# Mutating a minibinder against a Thalassospira YdhG-like protein

The target is a YdhG-like domain-containing protein from Thalassospira.

Target sequence: MMPPDFATTDVAAKFATYPDKPRQMLLTLRRWIFEIAGDEASVGTLDESLKWGEPAWRPKSGSGITIRADWKEKSPNQVMVFFDCKTDLIDRTRSLLSADLTCEGNRAIILPIDTPLPEAALKTALGWALTYHRDRKAKAS

Starting minibinder, 65 residues: NENESEAERDYRLEERGEELYQAVKRREPLTAEEVEELRELRKYYGGPEVEGYDAILALAQSLIQ

Modelled complex:
């Protein structure tokens, strides 16, 4: 499945700044985020932008939270996925997916650049982010 | 009482945080209240807790008018 073209020139430019290996990992994450959104009717269209200088994806429907992902020169051997720290998503990831995913603090999933991306686990966590508000509304009923 | 969903509130606060972040990057003057707002929004919606992003808060403090 081919992901869409970058929504803005500034997101495209940001991706162009990454070294080859982290860039390819971030492109794979981007593709999976769009695939999950396309496969979930309640998610649908994503807003793609930079938030705080980081690539970011947010469901236009309001179904979920913003996912951000980045590579930081200060931590060159990893890519990071960030979820809003007001959510329980990092705690949930740590609790349920720790066999495949490492989390840092209350905000980040850490993905070492010399390790293959754990597709199934990562898609699970990304899916939770993209449906976060929908799922909370369902639980409140 | 605003008639705002949880998702709409998240969007609004995220956009407000980005607005203040960009103002700091452009070296625009901020009020002391806006700097405190940025600090709070950074905590929940902003960038990671790393040295480079602490520099943004220090810069914001220096821009208070």
């Amino acid at each position: 499945m081919m992901p869409p073209d970058f929504a803005t020139t500034d997101v495209a430019a940001k991706f162009a700044t990454y070294p080859d290996k982290p860039r390819q990992m971030l492109l794979t994450l981007r593709r999976w985020i769009f695939e999950i959104a396309g496969d979930e009717a309640s998610v649908g269209t994503l807003d793609e932008s930079l938030k705080w200088g980081e690539p970011a994806w947010r469901p236009k429907s309001g179904s979920g939270i913003t996912i951000r992902a980045d590579w930081k020169e200060k931590s060159p051997n990893q890519v990071m996925v960030f979820f809003d720290c007001k959510t329980d998503l990092i705690d949930r990831t740590r609790s349920l997916l720790s066999a495949d995913l490492t989390c840092e603090g209350n905000r980040a999933i850490i993905l070492p650049i010399d390790t293959p991306l754990p597709e199934a686990a990562l898609k699970t966590a990304l899916g939770w982010a993209l449906t976060y508000h929908r799922d909370r509304k369902a639980k409140a009923s | 009482n605003e008639n705002e969903s949880e998702a709409e509130r998240d969007y609004r606060l995220e956009e407000r945080g980005e607005e203040l972040y960009q103002a700091v990057k452009r070296r625009e003057p901020l009020t002391a209240e806006e700097v405190e707002e940025l600090r709070e929004l950074r905590k929940y919606y902003g960038g990671p807790e790393v040295e480079g992003y602490d520099a943004i808060l220090a810069l914001a403090q220096s821009l208070i008018q």

However plausible they look, the structures and binding effects below are computed predictions, not measurements.

1. The first mutant is E15W/G46D. Binder E15, in helix 1, forms a salt bridge with target K51, and the backbone of G46, ending helix 2, hydrogen bonds to target R68 and R107. The predicted effect on binding is unfavorable, so the starting sequence remains the best design so far. W15 lies against target S49 and K51, while D46 keeps only the R107 bond. Losing the charge pair or glycine's flexibility could be responsible.

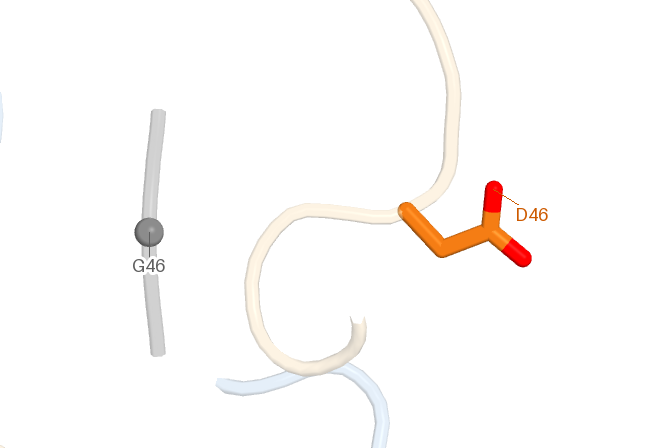
G46D with the old binder laid onto the new pose, old side chain gray and new orange; target residues, blue in close-ups, are too distant to appear here. Each close-up shows one of several predicted models, with close polar atoms joined by dashes; the discussion ignores those that don't recur across predictions.

2. P48E replaces a binder loop proline that rests on target F82. This mutation is expected to leave the complex about as stable, and it is not kept. E48 only grazes target R107, which suggests that the proline's contact with F82 contributes little.

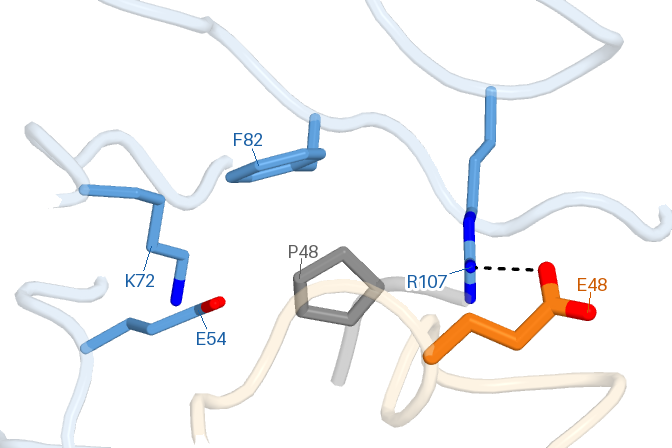
P48E with target E54, K72, F82 and R107.

3. Y11G removes a helix 1 ring that lies against target R58. It appears to impair predicted binding and is dropped. G11 hardly reaches R58, binder E14 loses its salt bridge to that arginine, and binder D10 loses its hydrogen bond to target H133. The tyrosine probably helps organize these neighboring contacts, and glycine may also loosen the helix.

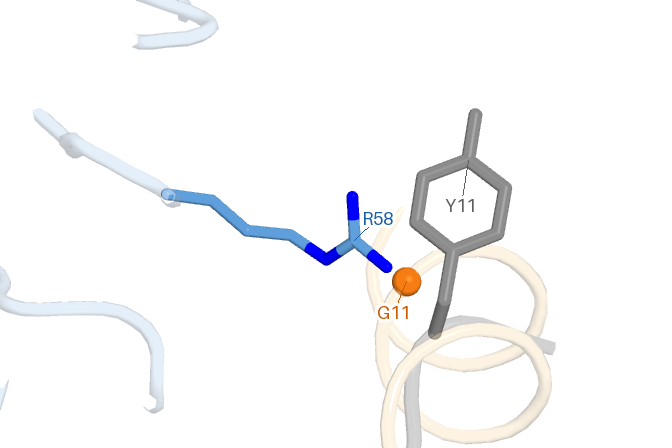
Y11G beside target R58.

4. A7Y/G46F puts aromatic rings at two small positions. In helix 1, A7 touches target G62 and H133 and bonds through its backbone to R58; binder G46 bonds to target R68 and R107. The variant is predicted to bind worse and is discarded. Y7 contacts target R58 and G62, and F46 contacts target W52, E54 and R68, but their backbone bonds to R58 and R68 disappear. The added packing apparently fails to compensate, though either mutation could be at fault.

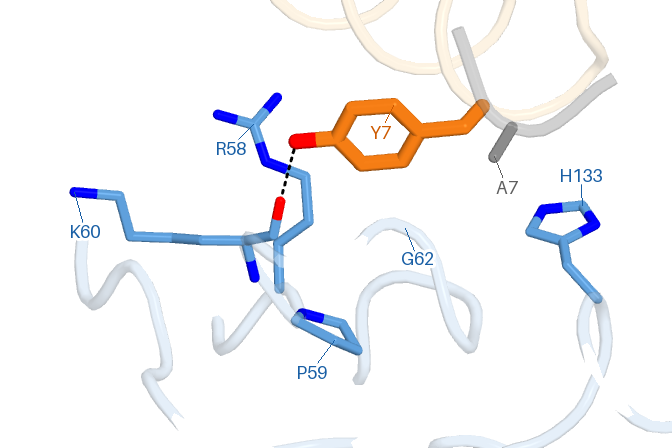
A7Y among target R58, P59, K60, G62 and H133.

5. R9E/E14T changes two charges on helix 1. R9 sits near the like-charged target K86, while E14 makes a salt bridge to target R58 and a hydrogen bond to T66. The computed effect on binding is unfavorable, and neither is kept. E9 finds no lasting partner, and T14 simply leans on target K51. Losing the polar contacts of E14 likely outweighs any relief from repulsion.

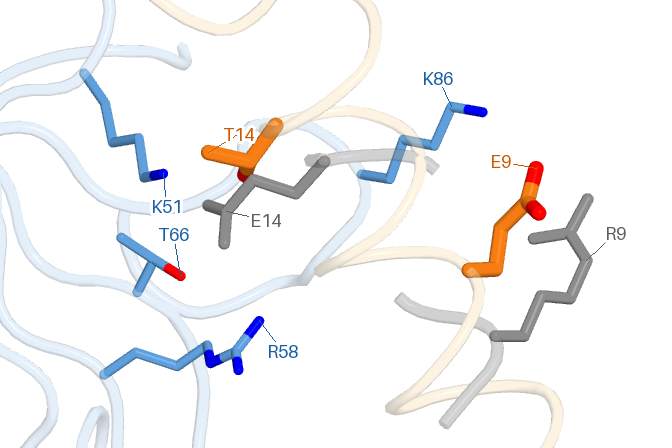
R9E and E14T with target K51, R58, T66 and K86.

6. Next is E15R/E18N, also on helix 1. E15 pairs with target K51, and E18 touches that lysine while hydrogen bonding to the target W52 backbone. The pair is expected to weaken the complex and is set aside. N18 preserves both contacts, whereas R15 has no stable one. That points toward the charge reversal beside a lysine, without isolating it.

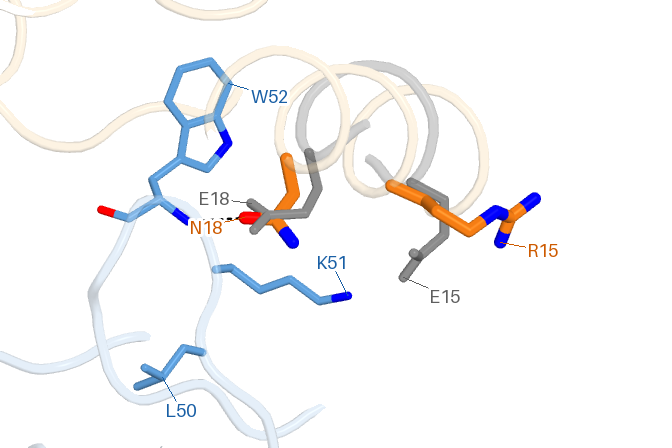
E15R and E18N near target L50, K51 and W52.

7. A7L enlarges the binder alanine next to target R58, G62 and H133. In the model it appears to impair binding, so alanine stays. L7 still touches G62 and H133, but its backbone bond to R58 is gone, as is the bond from binder D10 to H133. The branched side chain may nudge this end of the helix out of position.

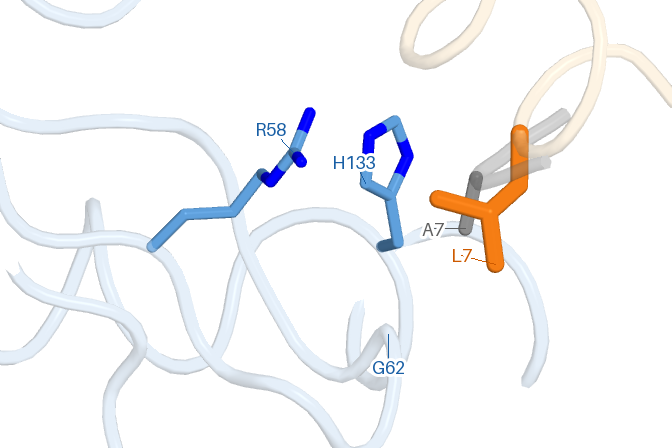
A7L with target R58, G62 and H133.

8. E18L/G47V alters binder E18, which contacts target K51 and the W52 backbone, and loop residue G47, which skims target E54, R68 and R107. The variant is predicted to bind far worse and is rejected. It cannot be placed reliably on the target, so its contacts are unknown. Leucine's side chain cannot hydrogen bond, and valine restricts a turn, so either might contribute.

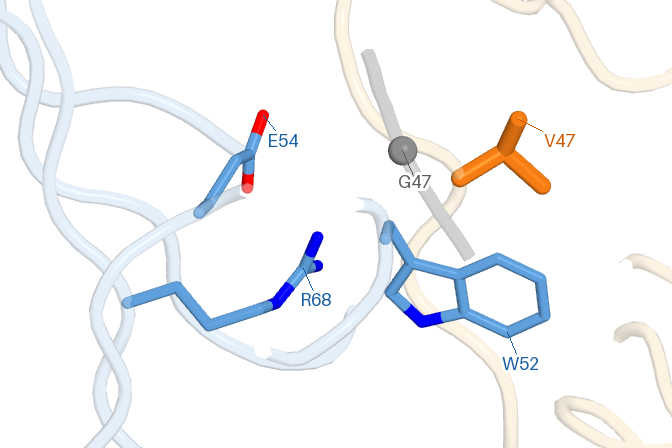
G47V with target W52, E54 and R68.

9. L38D puts an acid in place of a helix 2 leucine that lies against target W52. Its predicted effect on binding is unfavorable, and leucine is retained. D38 makes no persistent target contact. A short, charged side chain is presumably a poor substitute for hydrophobic cover over the tryptophan ring.

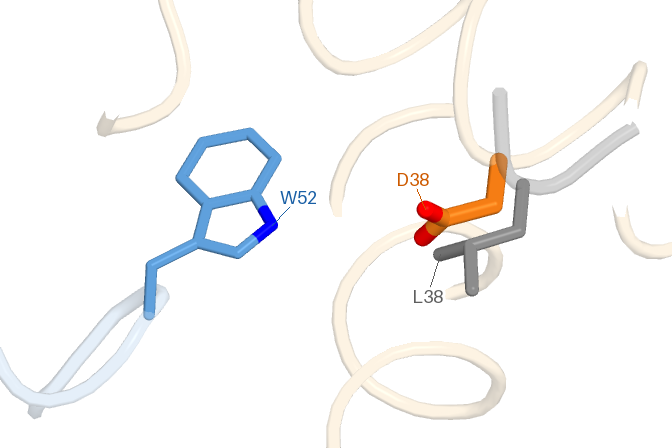
L38D beside target W52.

10. E15D/E51D shortens two binder acids: E15, paired with target K51, and loop residue E51, paired with target K74. The change is expected to strengthen the complex, and this becomes the best design so far. D15 forms salt bridges with both target K51 and R58, while D51 keeps its bridge to target K74 and also rests against it. One carboxylate serving two basic residues is an attractive explanation, although the mutations arrive together.

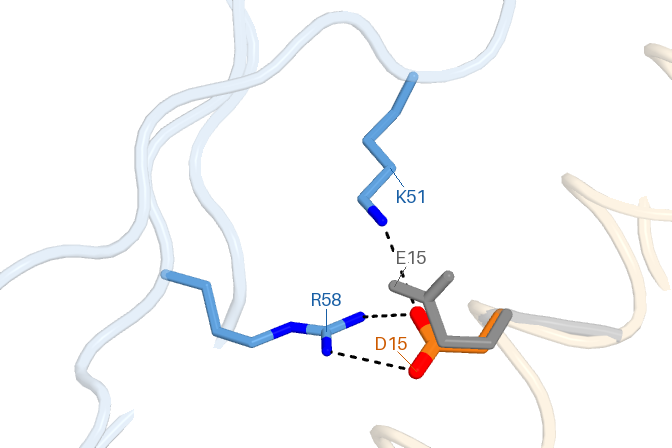
E15D with target K51 and R58.

11. On that background, L41I/P48Q changes two marginal contacts: L41 in helix 2 brushes target W52, and P48 now brushes target R107. The pair appears to impair modelled binding and is dropped. I41 settles against W52, Q48 has no regular partner, and binder E6 and D10 gain salt bridges to target K86, though D10 stops packing against H133. These contacts do not readily explain the decline.

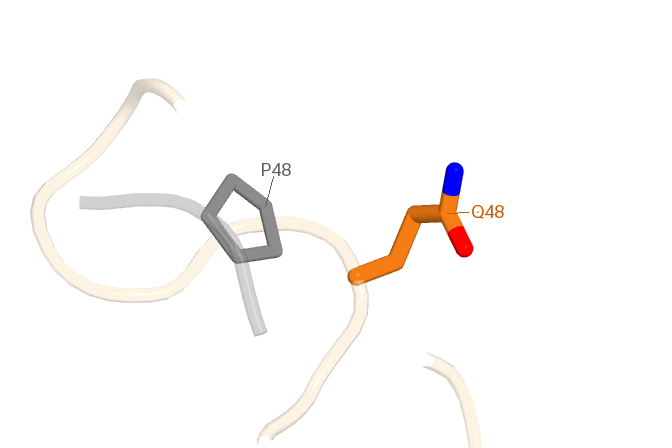
P48Q with the old binder laid onto the new pose and no target residue near enough to draw.

12. E6D/E14R changes two helix 1 acids. E6 touches target H133 and pairs with R136, while E14 engages target R58 and T66. The variant is predicted to bind far worse and is discarded. No dependable bound arrangement emerges. An arginine facing target R58 would plausibly turn attraction into repulsion, but the shorter D6 may matter too.

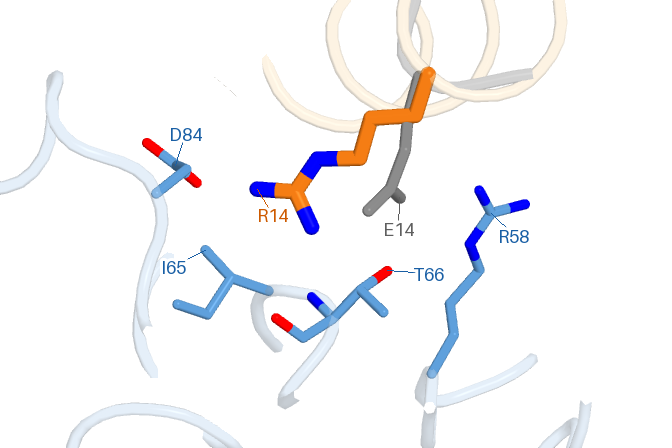
E14R laid onto the earlier design's pose, with target R58, I65, T66 and D84.

13. Y44I replaces a helix 2 tyrosine that rests on target K86 and shares a backbone-to-backbone hydrogen bond with C85. The computed effect on binding is favorable, so I44 joins D15 and D51 in the best design so far. Both contacts survive, binder E14 gains packing against target K51, and binder G46 recovers its bond to target R68. The smaller hydrophobic side chain may let the end of the helix seat more comfortably.

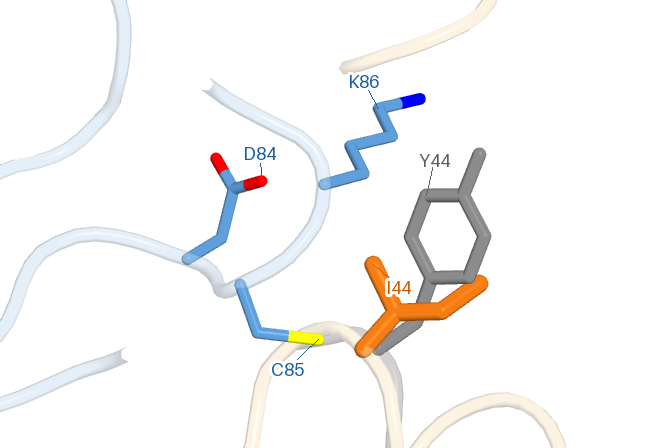
Y44I with target D84, C85 and K86.

14. I44E/G46A changes that isoleucine, beside target C85 and K86, and the glycine bonded to target R68 and R107. The pair is expected to weaken the complex and is not carried forward. E44 gains a salt bridge to K86 and a backbone bond to R107 but loses the C85 bond. A46 touches target W52 and gives up R107, while binder D10 loses target H133. The new charge pair seemingly cannot make up for the altered backbone fit.

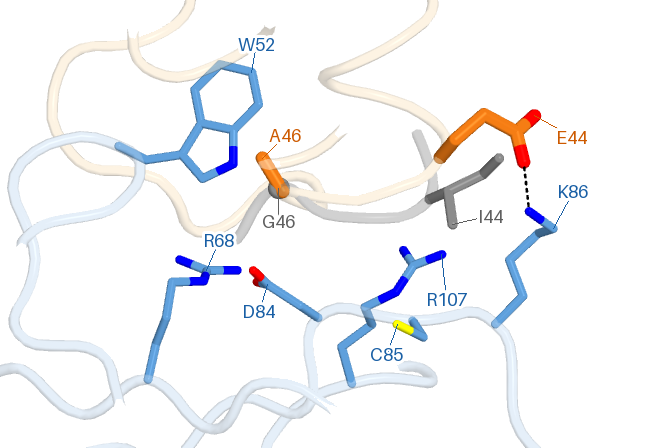
I44E and G46A with target W52, R68, D84, C85, K86 and R107.

15. Y21R/L41M changes two neighbors of target W52. Y21, in helix 1, lies against it and hydrogen bonds to its backbone, while L41 makes only glancing contact. The pair appears to impair predicted binding severely and is rejected. Both new side chains touch W52, but position 21 loses its hydrogen bond, and binder D10 again loses target H133. Tyrosine's rigid ring and hydroxyl may be hard to replace, though M41 could share the blame.

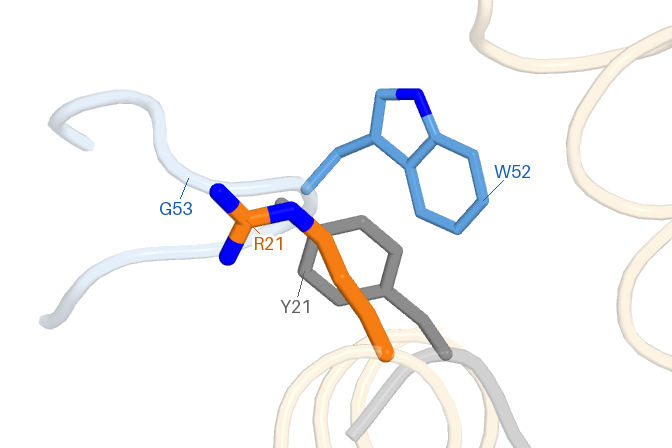
Y21R beside target W52 and G53.

16. A7Y/P48E revisits binder A7, against target G62 and H133, and P48, against target F82. The variant is predicted to bind about as well, leaving the best design so far unchanged. Y7 keeps both of alanine's contacts, and E48 touches target K72. Tyrosine thus seems tolerable here, hinting that G46F is the problem in mutant 4, although the backgrounds differ.

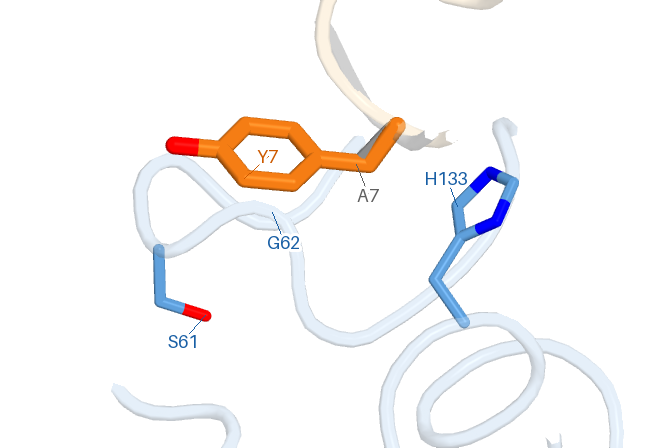
A7Y with target S61, G62 and H133.

17. G47E/V50E adds two acids to the binder loop, where G47 lightly contacts target R68 and R107, and V50 just reaches R107. The predicted effect on binding is essentially null, and neither is kept. E47 and E50 form salt bridges with target K72 and K74, respectively. However, E47 also approaches the acidic target E54, and the hydrogen bonds from binder Y21 and G46 to target W52 and R68 disappear. Gains and losses may cancel.

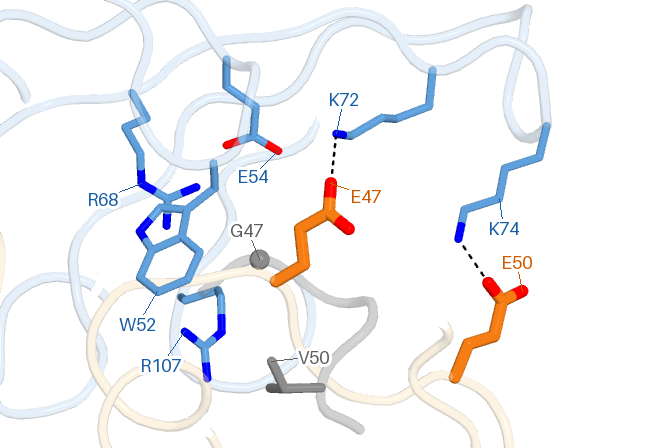
G47E and V50E with target W52, E54, R68, K72, K74 and R107.

18. R42L/D51E replaces a helix 2 arginine lying against target W52 and restores glutamate at binder position 51, where aspartate now scarcely reaches target R107. The pair is expected to strengthen the complex and is kept. L42 still covers W52, E51 only brushes target K72, and binder E49 gains contacts with target K72 and M80 as nearby backbone bonds rearrange. Leucine probably suits the tryptophan better than a flexible, charged arginine, but its contribution is not isolated.

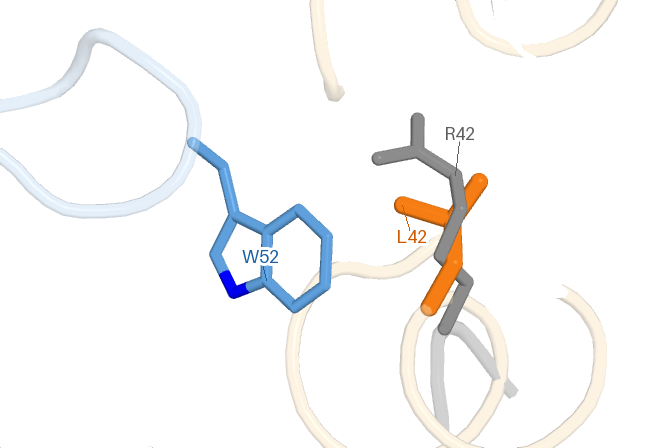
R42L beside target W52.

The best design overall is mutant 18, which carries E15D/R42L/Y44I, with position 51 back to its original glutamate. It is predicted to bind far better than the starting design, and its interface is modelled with confidence.

Final sequence: NENESEAERDYRLEDRGEELYQAVKRREPLTAEEVEELRELLKIYGGPEVEGYDAILALAQSLIQ

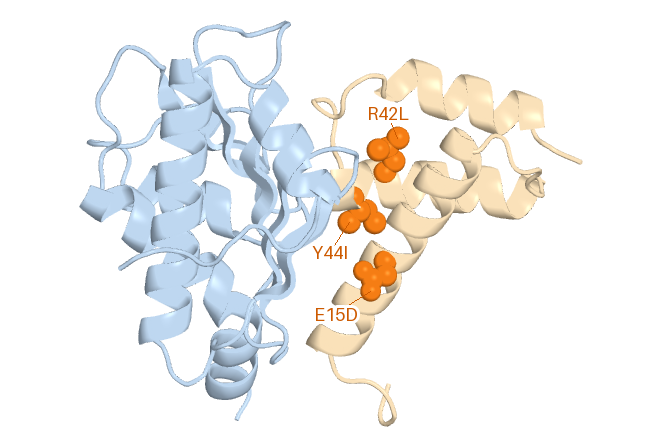
The final complex, with the target pale blue, the binder pale orange and the E15D, R42L and Y44I side chains as orange spheres.

So what does this target want? Along binder helix 1, the predictions favor acids facing basic residues: E6 at target R136, E14 at target R58, and D15 at both target K51 and R58. They also favor keeping the ring of binder Y11 against R58. Alanine suits binder position 7, where tyrosine can be tolerated but leucine fares worse.

Around target W52, the preferred arrangement is hydrophobic cover from binder Y21, L38, L42, Y45 and V50, with E18 and Y21 hydrogen bonding to the tryptophan's backbone. At the end of helix 2, the predictions favor isoleucine at 44, the only improvement seen with a single mutation, and glycine at 46, whose replacements all fare worse, though always alongside a second mutation. This stretch offers backbone hydrogen bonds to target C85, R68 and R107.

The models argue against arginine at binder positions 14, 15 or 21, on the evidence of double mutants, and against glycine at 11, aspartate at 38 and the E18L/G47V combination. Extra loop acids at 47, 48 and 50 bring no predicted gain, even where they form new salt bridges.